# Side-chain replacements in a minibinder against a plasmid stabilization protein

The target was a plasmid stabilization protein from Candidatus Gottesmanbacteria. Its site combined largely hydrophobic strands with polar and charged residues on neighboring helices and loops.

Target sequence: MRIFLSSSYIRAYKRKIRKNSQRAVTIKEKIKVFQTNPTNPILSLHKLKDEKQDVWSFSLERNLRILFVHIPEGVLFIHIGTHDEVY

Starting binder, 93 residues: MELTEEEKKLMEKVSKMDPEEFKEFAKTKDPEVKKKMLYKVFIWLADRIGDLFEEKIKAKKSKEYKEALELASKLKRKISILEEVKKLIAELN

Predicted starting complex, target first:
């Protein structure tokens, strides 16, 4: 599964790791889990509120999630934020 | 992603459409040009959706809850257009 990064994701990502370099390591590890098996229970994969829309999220750490959409070539990450920031 | 001035005008026009308007707009394009255009629209729109999530976060942090609700409605509409664009891309494959 290929992962593509939007400009908005990259900007949000940089903000999230600016004062927490260890977070970048955690994010990388969880993205590898996602690439191997996106339905792994530790990721808590689910669609956002509107079940008819293809915006999904998975967990990176207790209070940090990635938002993504499906594309023919794989997935496009569009945002990264806390639970309260996303929902 | 760098866009020409014509492409920027197109993205602004698309951002104002509802899904049905976009579907009608897309019908008239040459298939190969349409496919490339639809991919550009998809990426641009996904980026704008990401930015809107950030705007909603800022509104919530400032306790501007009415603005946050309006942004949530705007997100819903743009995600619906994103789904239509994705459907049209799939029809060309």
């Amino acid at each position: 599964m290929r992962i593509f990064l939007s400009s908005s994701y990259i900007r949000a990502y940089k903000r999230k790791i600016r004062k927490n370099s260890q977070r970048a390591v955690t994010i990388k590890e969880k993205i590898k889990v996602f690439q191997t098996n996106p339905t792994n229970p530790i990721l808590s994969l689910h669609k956002l509120k509107d079940e008819k829309q293809d915006v999904w999220s998975f967990s990176l750490e207790r209070n940090l999630r990635i938002l993504f959409v499906h594309i023919p070539e794989g997935v496009l990450f569009i945002h990264i934020g806390t639970h309260d920031e996303v929902y | 992603m760098e866009l020409t001035e014509e492409e920027k005008k197109l993205m602004e026009k698309v951002s104002k459409m509802d899904p049905e308007e976009f579907k009608e707009f897309a019908k008239t394009k040459d298939p190969e040009v349409k496919k490339k255009m639809l991919y550009k629209v998809f990426i641009w729109l996904a980026d704008r959706i990401g930015d809107l999530f950030e705007e909603k976060i800022k509104a919530k942090k400032s306790k501007e809850y009415k603005e946050a609700l309006e942004l949530a409605s705007k997100l819903k509409r743009k995600i619906s257009i994103l789904e239509e664009v994705k459907k049209l891309i799939a029809e060309l494959n």

Every structure and binding outcome described here was predicted by computation, and none was measured in an experiment.

The starting binder engaged the target through its third and fourth helices. The third laid phenylalanines against the strands and turned acidic side chains toward target Ser7, Ser8, Arg11 and Arg15, while the fourth ran along the target's Gln53 to Val55 loop. Each round modified the running best, and replacements were carried forward only if they improved on it.

## Round 1: Leu82Glu

Binder Leu82, on the fourth helix, only grazed target Val69. Its replacement with glutamate underperformed in silico and was dropped. No reliable bound arrangement emerged, perhaps because a carboxylate was costly to shield from water beside a hydrophobic strand.

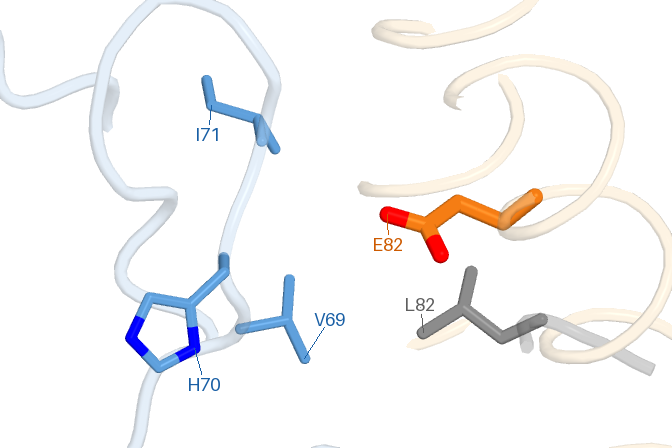
Leu82Glu, with the old side chain in gray, the new one in orange, and target Val69, His70 and Ile71 in blue. Only one of the repeated predictions is pictured each time, with dashes for its possible hydrogen bonds; the discussion ignores those that don't recur across predictions.

## Round 2: Phe22Trp + Ser80Lys

Binder Phe22, on the second helix, had no lasting target contact, while Ser80, on the fourth, hydrogen-bonded to target Gln53. The calculation favored the pair, which became the running best.

Trp22 remained unengaged, and Lys80 merely brushed Gln53. Elsewhere, binder Lys76 lost its backbone bond to Gln53, but binder Asp47 engaged target Ser8 more fully and gained a salt bridge to Arg11. Better seating of Asp47 may have helped, though neither replacement could be credited alone.

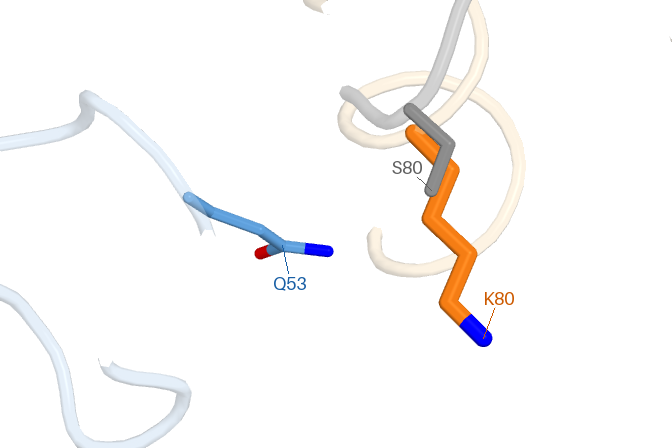
Ser80Lys beside target Gln53.

## Round 3: Glu54Val + Ile79Leu

Binder Glu54, on the third helix, formed a salt bridge with target Arg15, and binder Ile79, on the fourth, rested against target Gln53 and Val55. These replacements were predicted to be harmful and were discarded.

The binder shifted, with Val54 against target His79 and Leu79 retaining only Gln53. Losing the charge pair or the fit against Val55 could have been responsible.

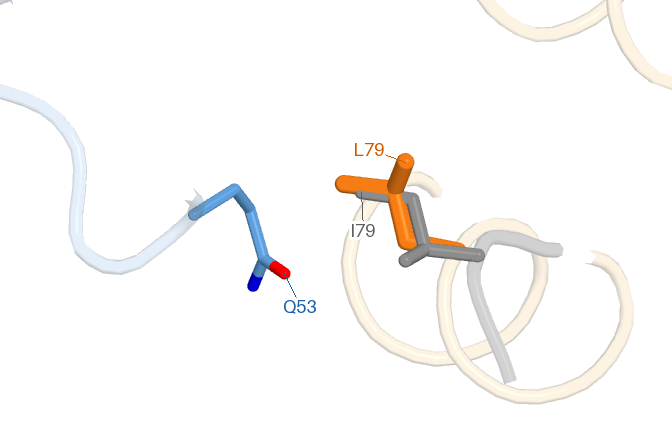
Ile79Leu near target Gln53, with the old binder superimposed on the new pose.

## Round 4: Ala46Glu + Glu54Asn

Binder Ala46, on the third helix, lightly touched target Ser8, Leu76 and Ile78, while binder Glu54 paired with target Arg15. The combination was expected to reduce affinity sharply and was rejected.

The variant had no dependable pose to inspect. Plausibly, glutamate crowded a partly hydrophobic space, while neutral asparagine gave up the attraction to arginine.

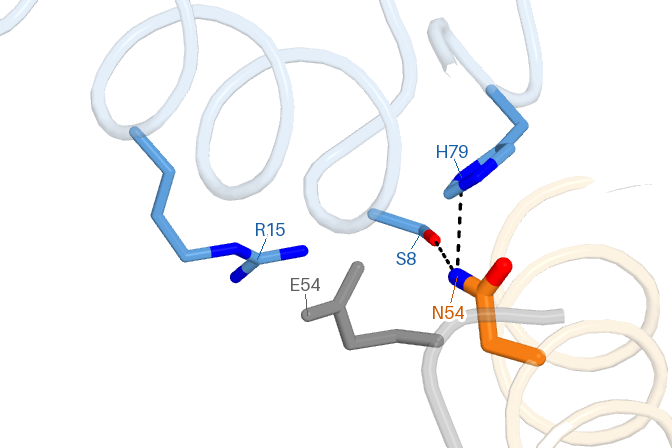
Glu54Asn with target Ser8, Arg15 and His79.

## Round 5: Tyr39His + Arg48Ala

On the binder's third helix, Tyr39 hydrogen-bonded to target Glu73, and Arg48 lay near the similarly charged target Arg11. This variant was computed to be unfavorable, so the running best stood.

Neither new residue held a contact, and binder Gly50 lost its backbone hydrogen bond to target His79. That loss, along with leaving position 39 without any partner, may have outweighed relief from repulsion.

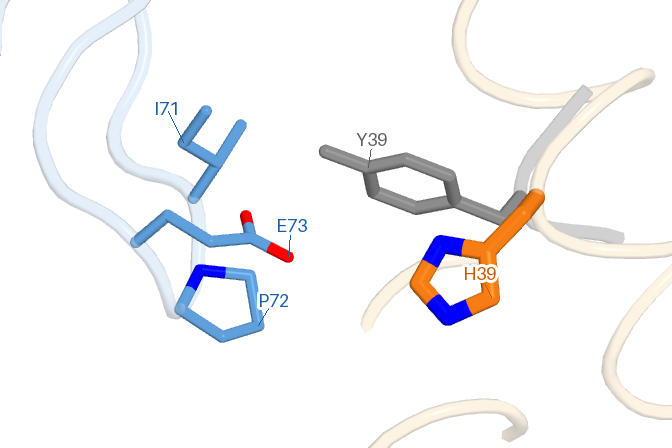
Tyr39His with target Ile71, Pro72 and Glu73.

## Round 6: Ile57Ala

Binder Ile57, on the third helix, leaned against target Glu85. The alanine variant outperformed the running best in silico by a wide margin and took its place.

Ala57 still met Glu85, so the contacts did not explain the gain. Alanine suits helices better than branched isoleucine does, and its small size may have eased the fit beside a charged residue.

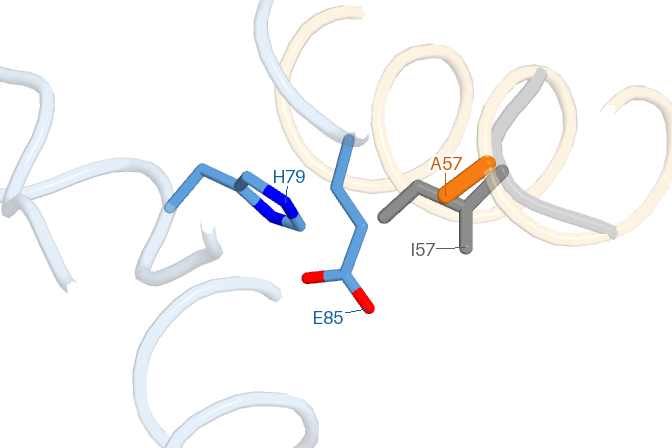
Ile57Ala with target His79 and Glu85.

## Round 7: Ile49Leu + Ala57Thr

Binder Ile49, on the third helix, skimmed target Ile78, and the newly adopted Ala57 sat against target Glu85. The pair was disfavored by the calculation and set aside.

Leu49 packed more fully against Ile78 and Thr57 kept Glu85. Binder Lys61 gained a salt bridge to Glu85, while binder Asp47 lost its bridge to target Arg11. Restoring a branched side chain at position 57 may have undone some of alanine's benefit.

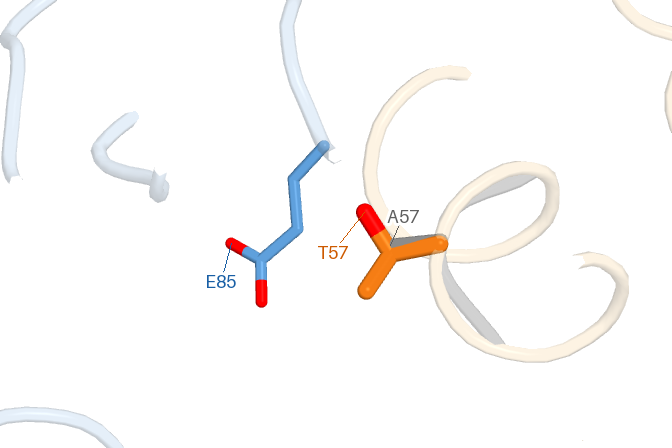
Ala57Thr beside target Glu85.

## Round 8: Asp51Glu + Phe53Leu

On the binder's third helix, Asp51 formed a salt bridge with target Arg11, and Phe53 nestled among target Leu48, Leu67, His79 and Val86. The variant underperformed in silico and was not kept.

Binder Glu51 preserved the bridge and reached target Ser8, but Leu53 retained only His79, and binder Asp47 lost its Arg11 bridge. An underfilled hydrophobic patch was a likely contributor.

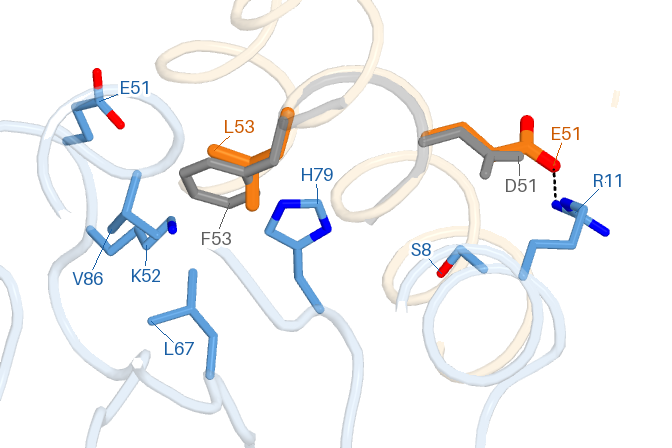
Asp51Glu + Phe53Leu with target Ser8, Arg11, Leu67, His79 and Val86 among the residues drawn.

## Round 9: Ile49Asp + Ile79Met

Binder Ile49 lay at the edge of target Ile78, while binder Ile79 covered target Gln53 and Val55. Replacing both was predicted to be very harmful, and the isoleucines stayed.

Met79 kept the same partners, whereas Asp49 found none, and binder Asp47 lost its bridge to target Arg11. Charge beside a hydrophobic strand seemed the likelier cause, although it was not tested separately.

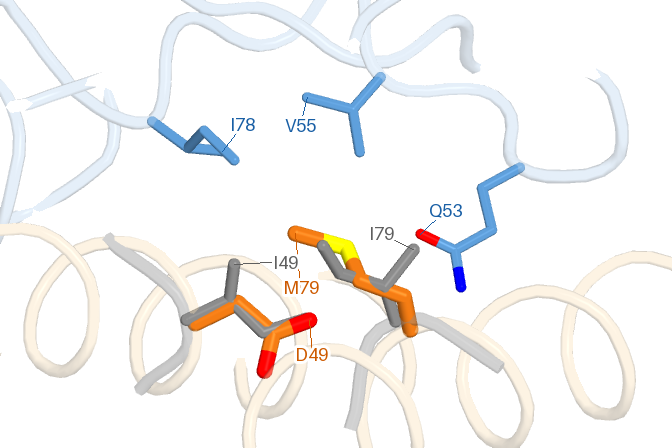
Ile49Asp + Ile79Met with target Gln53, Val55 and Ile78.

## Round 10: Asp47Asn + Lys86Tyr

Binder Asp47, on the third helix, hydrogen-bonded to the backbone of target Ser7 and Ser8 and paired with Arg11. Binder Lys86, on the fourth, bridged to target Asp54 and bonded to the His70 backbone. The replacements were expected to reduce affinity and were dropped.

Asn47 still bonded to the serine backbones, but Tyr86 only brushed His70. Both salt bridges disappeared, suggesting that charge mattered at one or both positions.

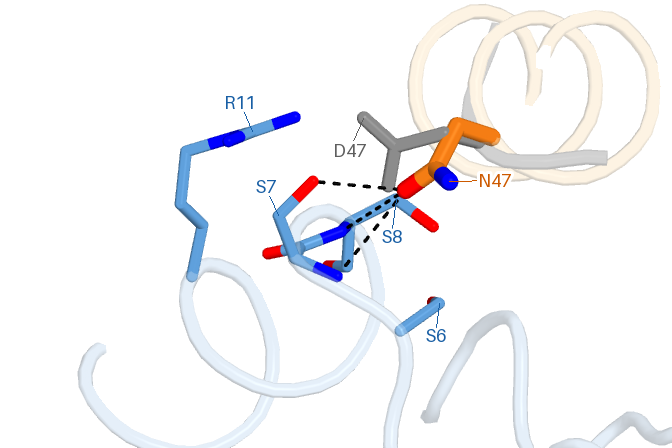
Asp47Asn with target Ser6, Ser7, Ser8 and Arg11.

## Round 11: Ile43His

Binder Ile43, on the third helix, made glancing contact with target Leu76. Histidine was predicted to be harmless but no improvement, and was not adopted. It packed more fully against Leu76, while binder Asp47 lost a hydrogen bond to target Ser8, so small effects may have cancelled.

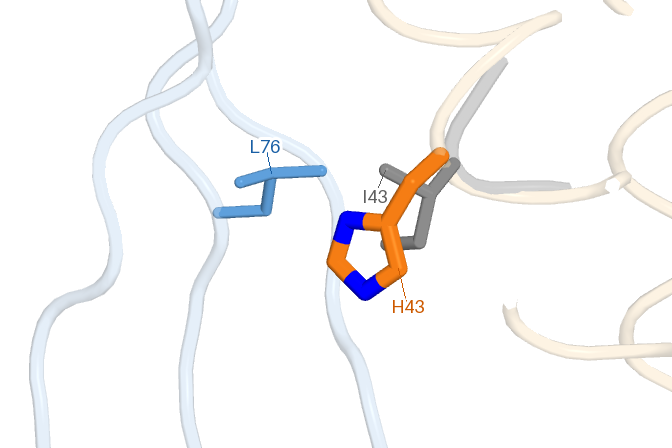
Ile43His beside target Leu76.

## Round 12: Glu54Leu + Ile79Val

Binder Glu54 paired with target Arg15, and binder Ile79 spanned target Gln53 and Val55. The calculation strongly disfavored this combination, leaving the running best unchanged.

Leu54 lay against target His79, Val79 reached only Val55, and binder Asp47 lost its bridge to target Arg11. As in round 3, a missing charge pair and reduced loop coverage were plausible but inseparable causes.

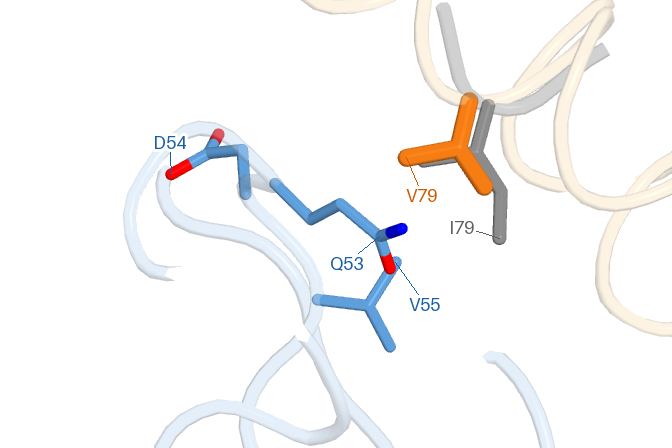
Ile79Val with target Gln53, Asp54 and Val55.

## Round 13: Tyr39Met + Lys56Arg

On the binder's third helix, Tyr39 hydrogen-bonded to target Glu73, and Lys56 to the backbone of target Tyr87. Together the replacements were expected to enhance affinity, and both joined the running best.

Met39 settled against target Ile71 and Pro72, providing packing that histidine had not. Arg56 bonded to the backbones of target Val86 and Tyr87, a reach suited to its broad guanidinium group. Either change could have supplied the gain.

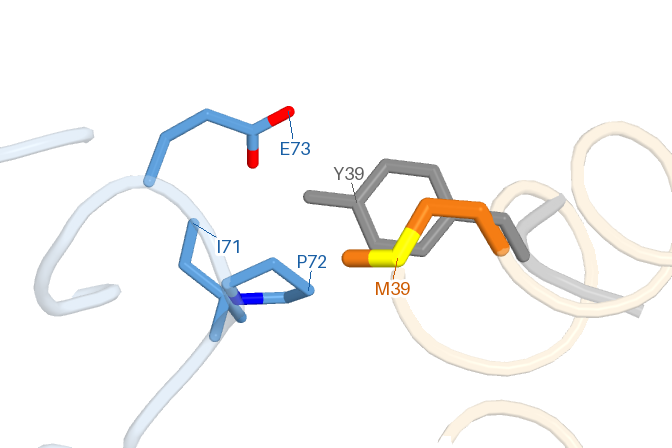
Tyr39Met with target Ile71, Pro72 and Glu73.

## Round 14: Asp47Tyr

Binder Asp47 held target Ser7, Ser8 and Arg11 at the start of a helix. Tyrosine there was computed to be unfavorable, and aspartate remained.

Tyr47 lay against target Ser6 and Leu76 without the former polar bonds. Salt bridges appeared from binder Glu54 to target Arg11 and from binder Lys60 to target Asp84, but apparently did not compensate. A small carboxylate probably suited the helix's exposed backbone amides better than a ring.

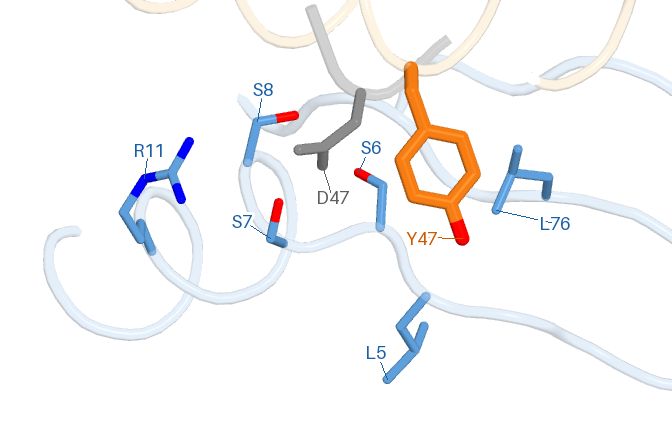
Asp47Tyr with target Leu5, Ser6, Ser7, Ser8, Arg11 and Leu76.

## Round 15: Glu2Lys + Leu71Val

Neither binder Glu2, in a loop, nor binder Leu71, on the fourth helix, consistently touched the target. The pair was computed to be neutral and was not retained. The new residues were equally unengaged, which probably explained the indifference.

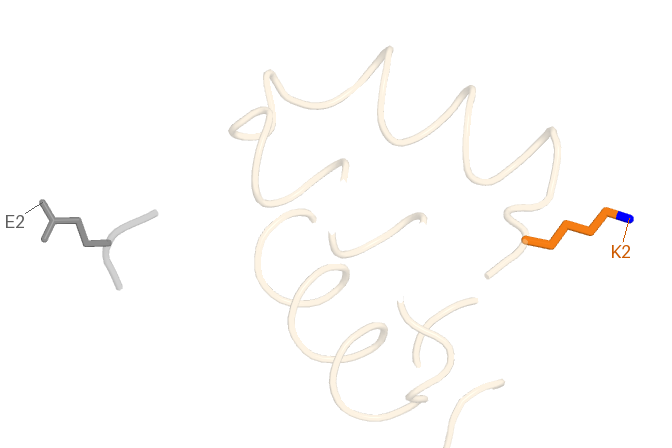
Glu2Lys, with the old binder superimposed on the new pose and no target residue near enough to draw.

## Round 16: Ile89Tyr

Binder Ile89, late in the fourth helix, had no persistent target partner. Tyrosine performed about equally in silico, so isoleucine stayed.

Tyr89 reached target Pro72 and hydrogen-bonded to Glu73. However, binder Phe42 traded target Val69 for Pro72, and binder Asp47 lost some bonding to target Ser8. Gains at the rim may have been offset nearer the center.

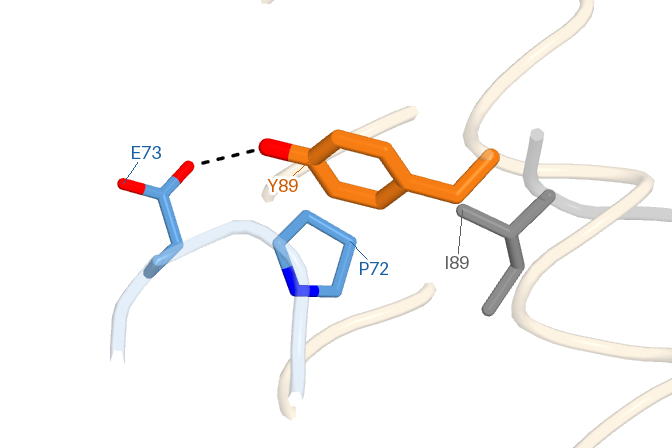
Ile89Tyr with target Pro72 and Glu73.

## Round 17: Phe53Leu

Binder Phe53 rested against target Leu48, Leu67 and His79. Leucine, now tried alone, was predicted to be harmful and was rejected.

Leu53 again kept only His79, and binder Arg56 came near the similarly charged target Lys49. This supported the inference from round 8 that the patch needed the ring's larger surface.

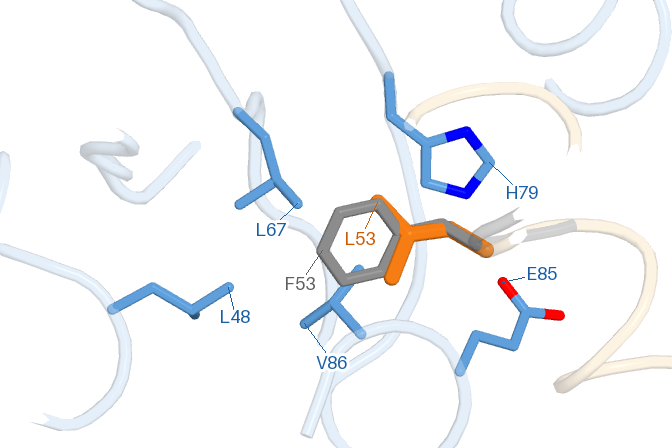
Phe53Leu with target Leu48, Leu67, His79, Glu85 and Val86.

## Round 18: Trp44Phe + Ala90Lys

Binder Trp44, on the third helix, and Ala90, on the fourth, lacked stable target contacts. The calculation neither favored nor disfavored their replacement, and the running best stood. Neither new residue engaged the target, and binder Asp47 lost some contact with target Ser7 and Ser8 at no evident cost.

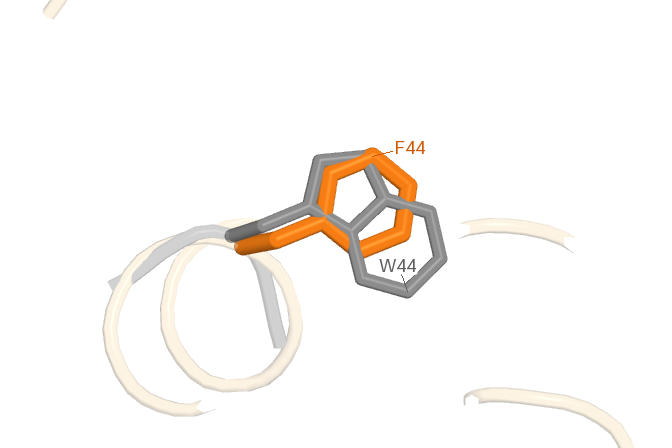
Trp44Phe, with no target residue near enough to draw.

## Round 19: Asp47Asn + Lys86Ala

Binder Asp47 and Lys86 formed salt bridges with target Arg11 and Asp54, respectively, and both bonded to the target's backbone. This variant underperformed badly in silico and was discarded.

Asn47 behaved as in round 10, while Ala86 only rested against target Pro72. The lost charge pairs were again a likely cause. The steeper decline could not be assigned to alanine alone, because the running best had changed in between.

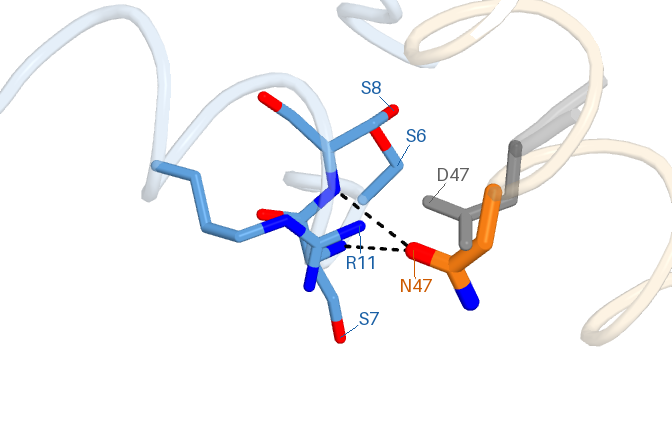
Asp47Asn with target Ser6, Ser7, Ser8 and Arg11.

## Phe22Trp + Tyr39Met + Lys56Arg + Ile57Ala + Ser80Lys

The overall best was the round 13 design, which included the replacements from rounds 2 and 6. It far outperformed the starting binder in silico, and its interface was predicted with confidence.

Final sequence: MELTEEEKKLMEKVSKMDPEEWKEFAKTKDPEVKKKMLMKVFIWLADRIGDLFEERAKAKKSKEYKEALELASKLKRKIKILEEVKKLIAELN

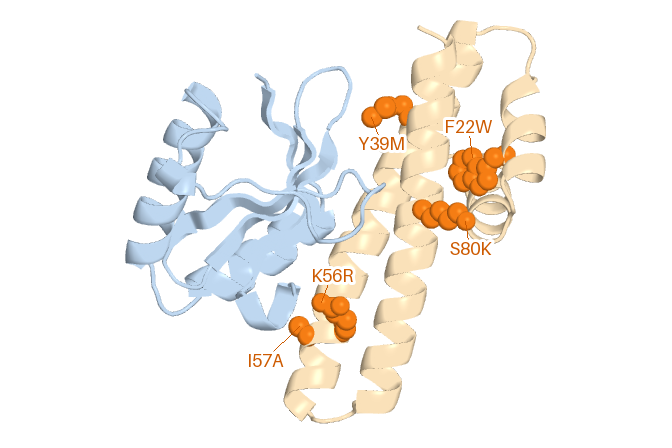
The final complex, with the target in pale blue, the binder in pale orange, and side chains that differ from the start as orange spheres.

## What the predictions favored

The clearest preferences, each tested by a lone replacement, lay on the binder's third helix. The predictions favored aspartate at 47 facing target Ser7, Ser8 and Arg11, phenylalanine at 53 covering target Leu48, Leu67 and His79, and a small alanine at 57 beside target Glu85.

Paired replacements gave less certain support to acidic binder Glu54 facing target Arg15, basic binder Lys86 facing target Asp54, and hydrophobic binder Ile79 spanning target Gln53 and Val55. The same held for binder Met39 against target Ile71 and Pro72, and binder Arg56 at the target's C-terminal backbone. Binder Phe42, Gly50, Lys60 and Glu83 also made contact but were never varied, and only acids were tried at binder position 51, opposite target Arg11.

The predictions disfavored variants that placed acids at binder positions 46, 49 or 82, beside the target's hydrophobic strands, or removed the charges at 47, 54 or 86. Added contacts alone did not assure improvement. The favored binder met the strands with hydrophobic side chains and offered complementary charges and hydrogen bonds around them.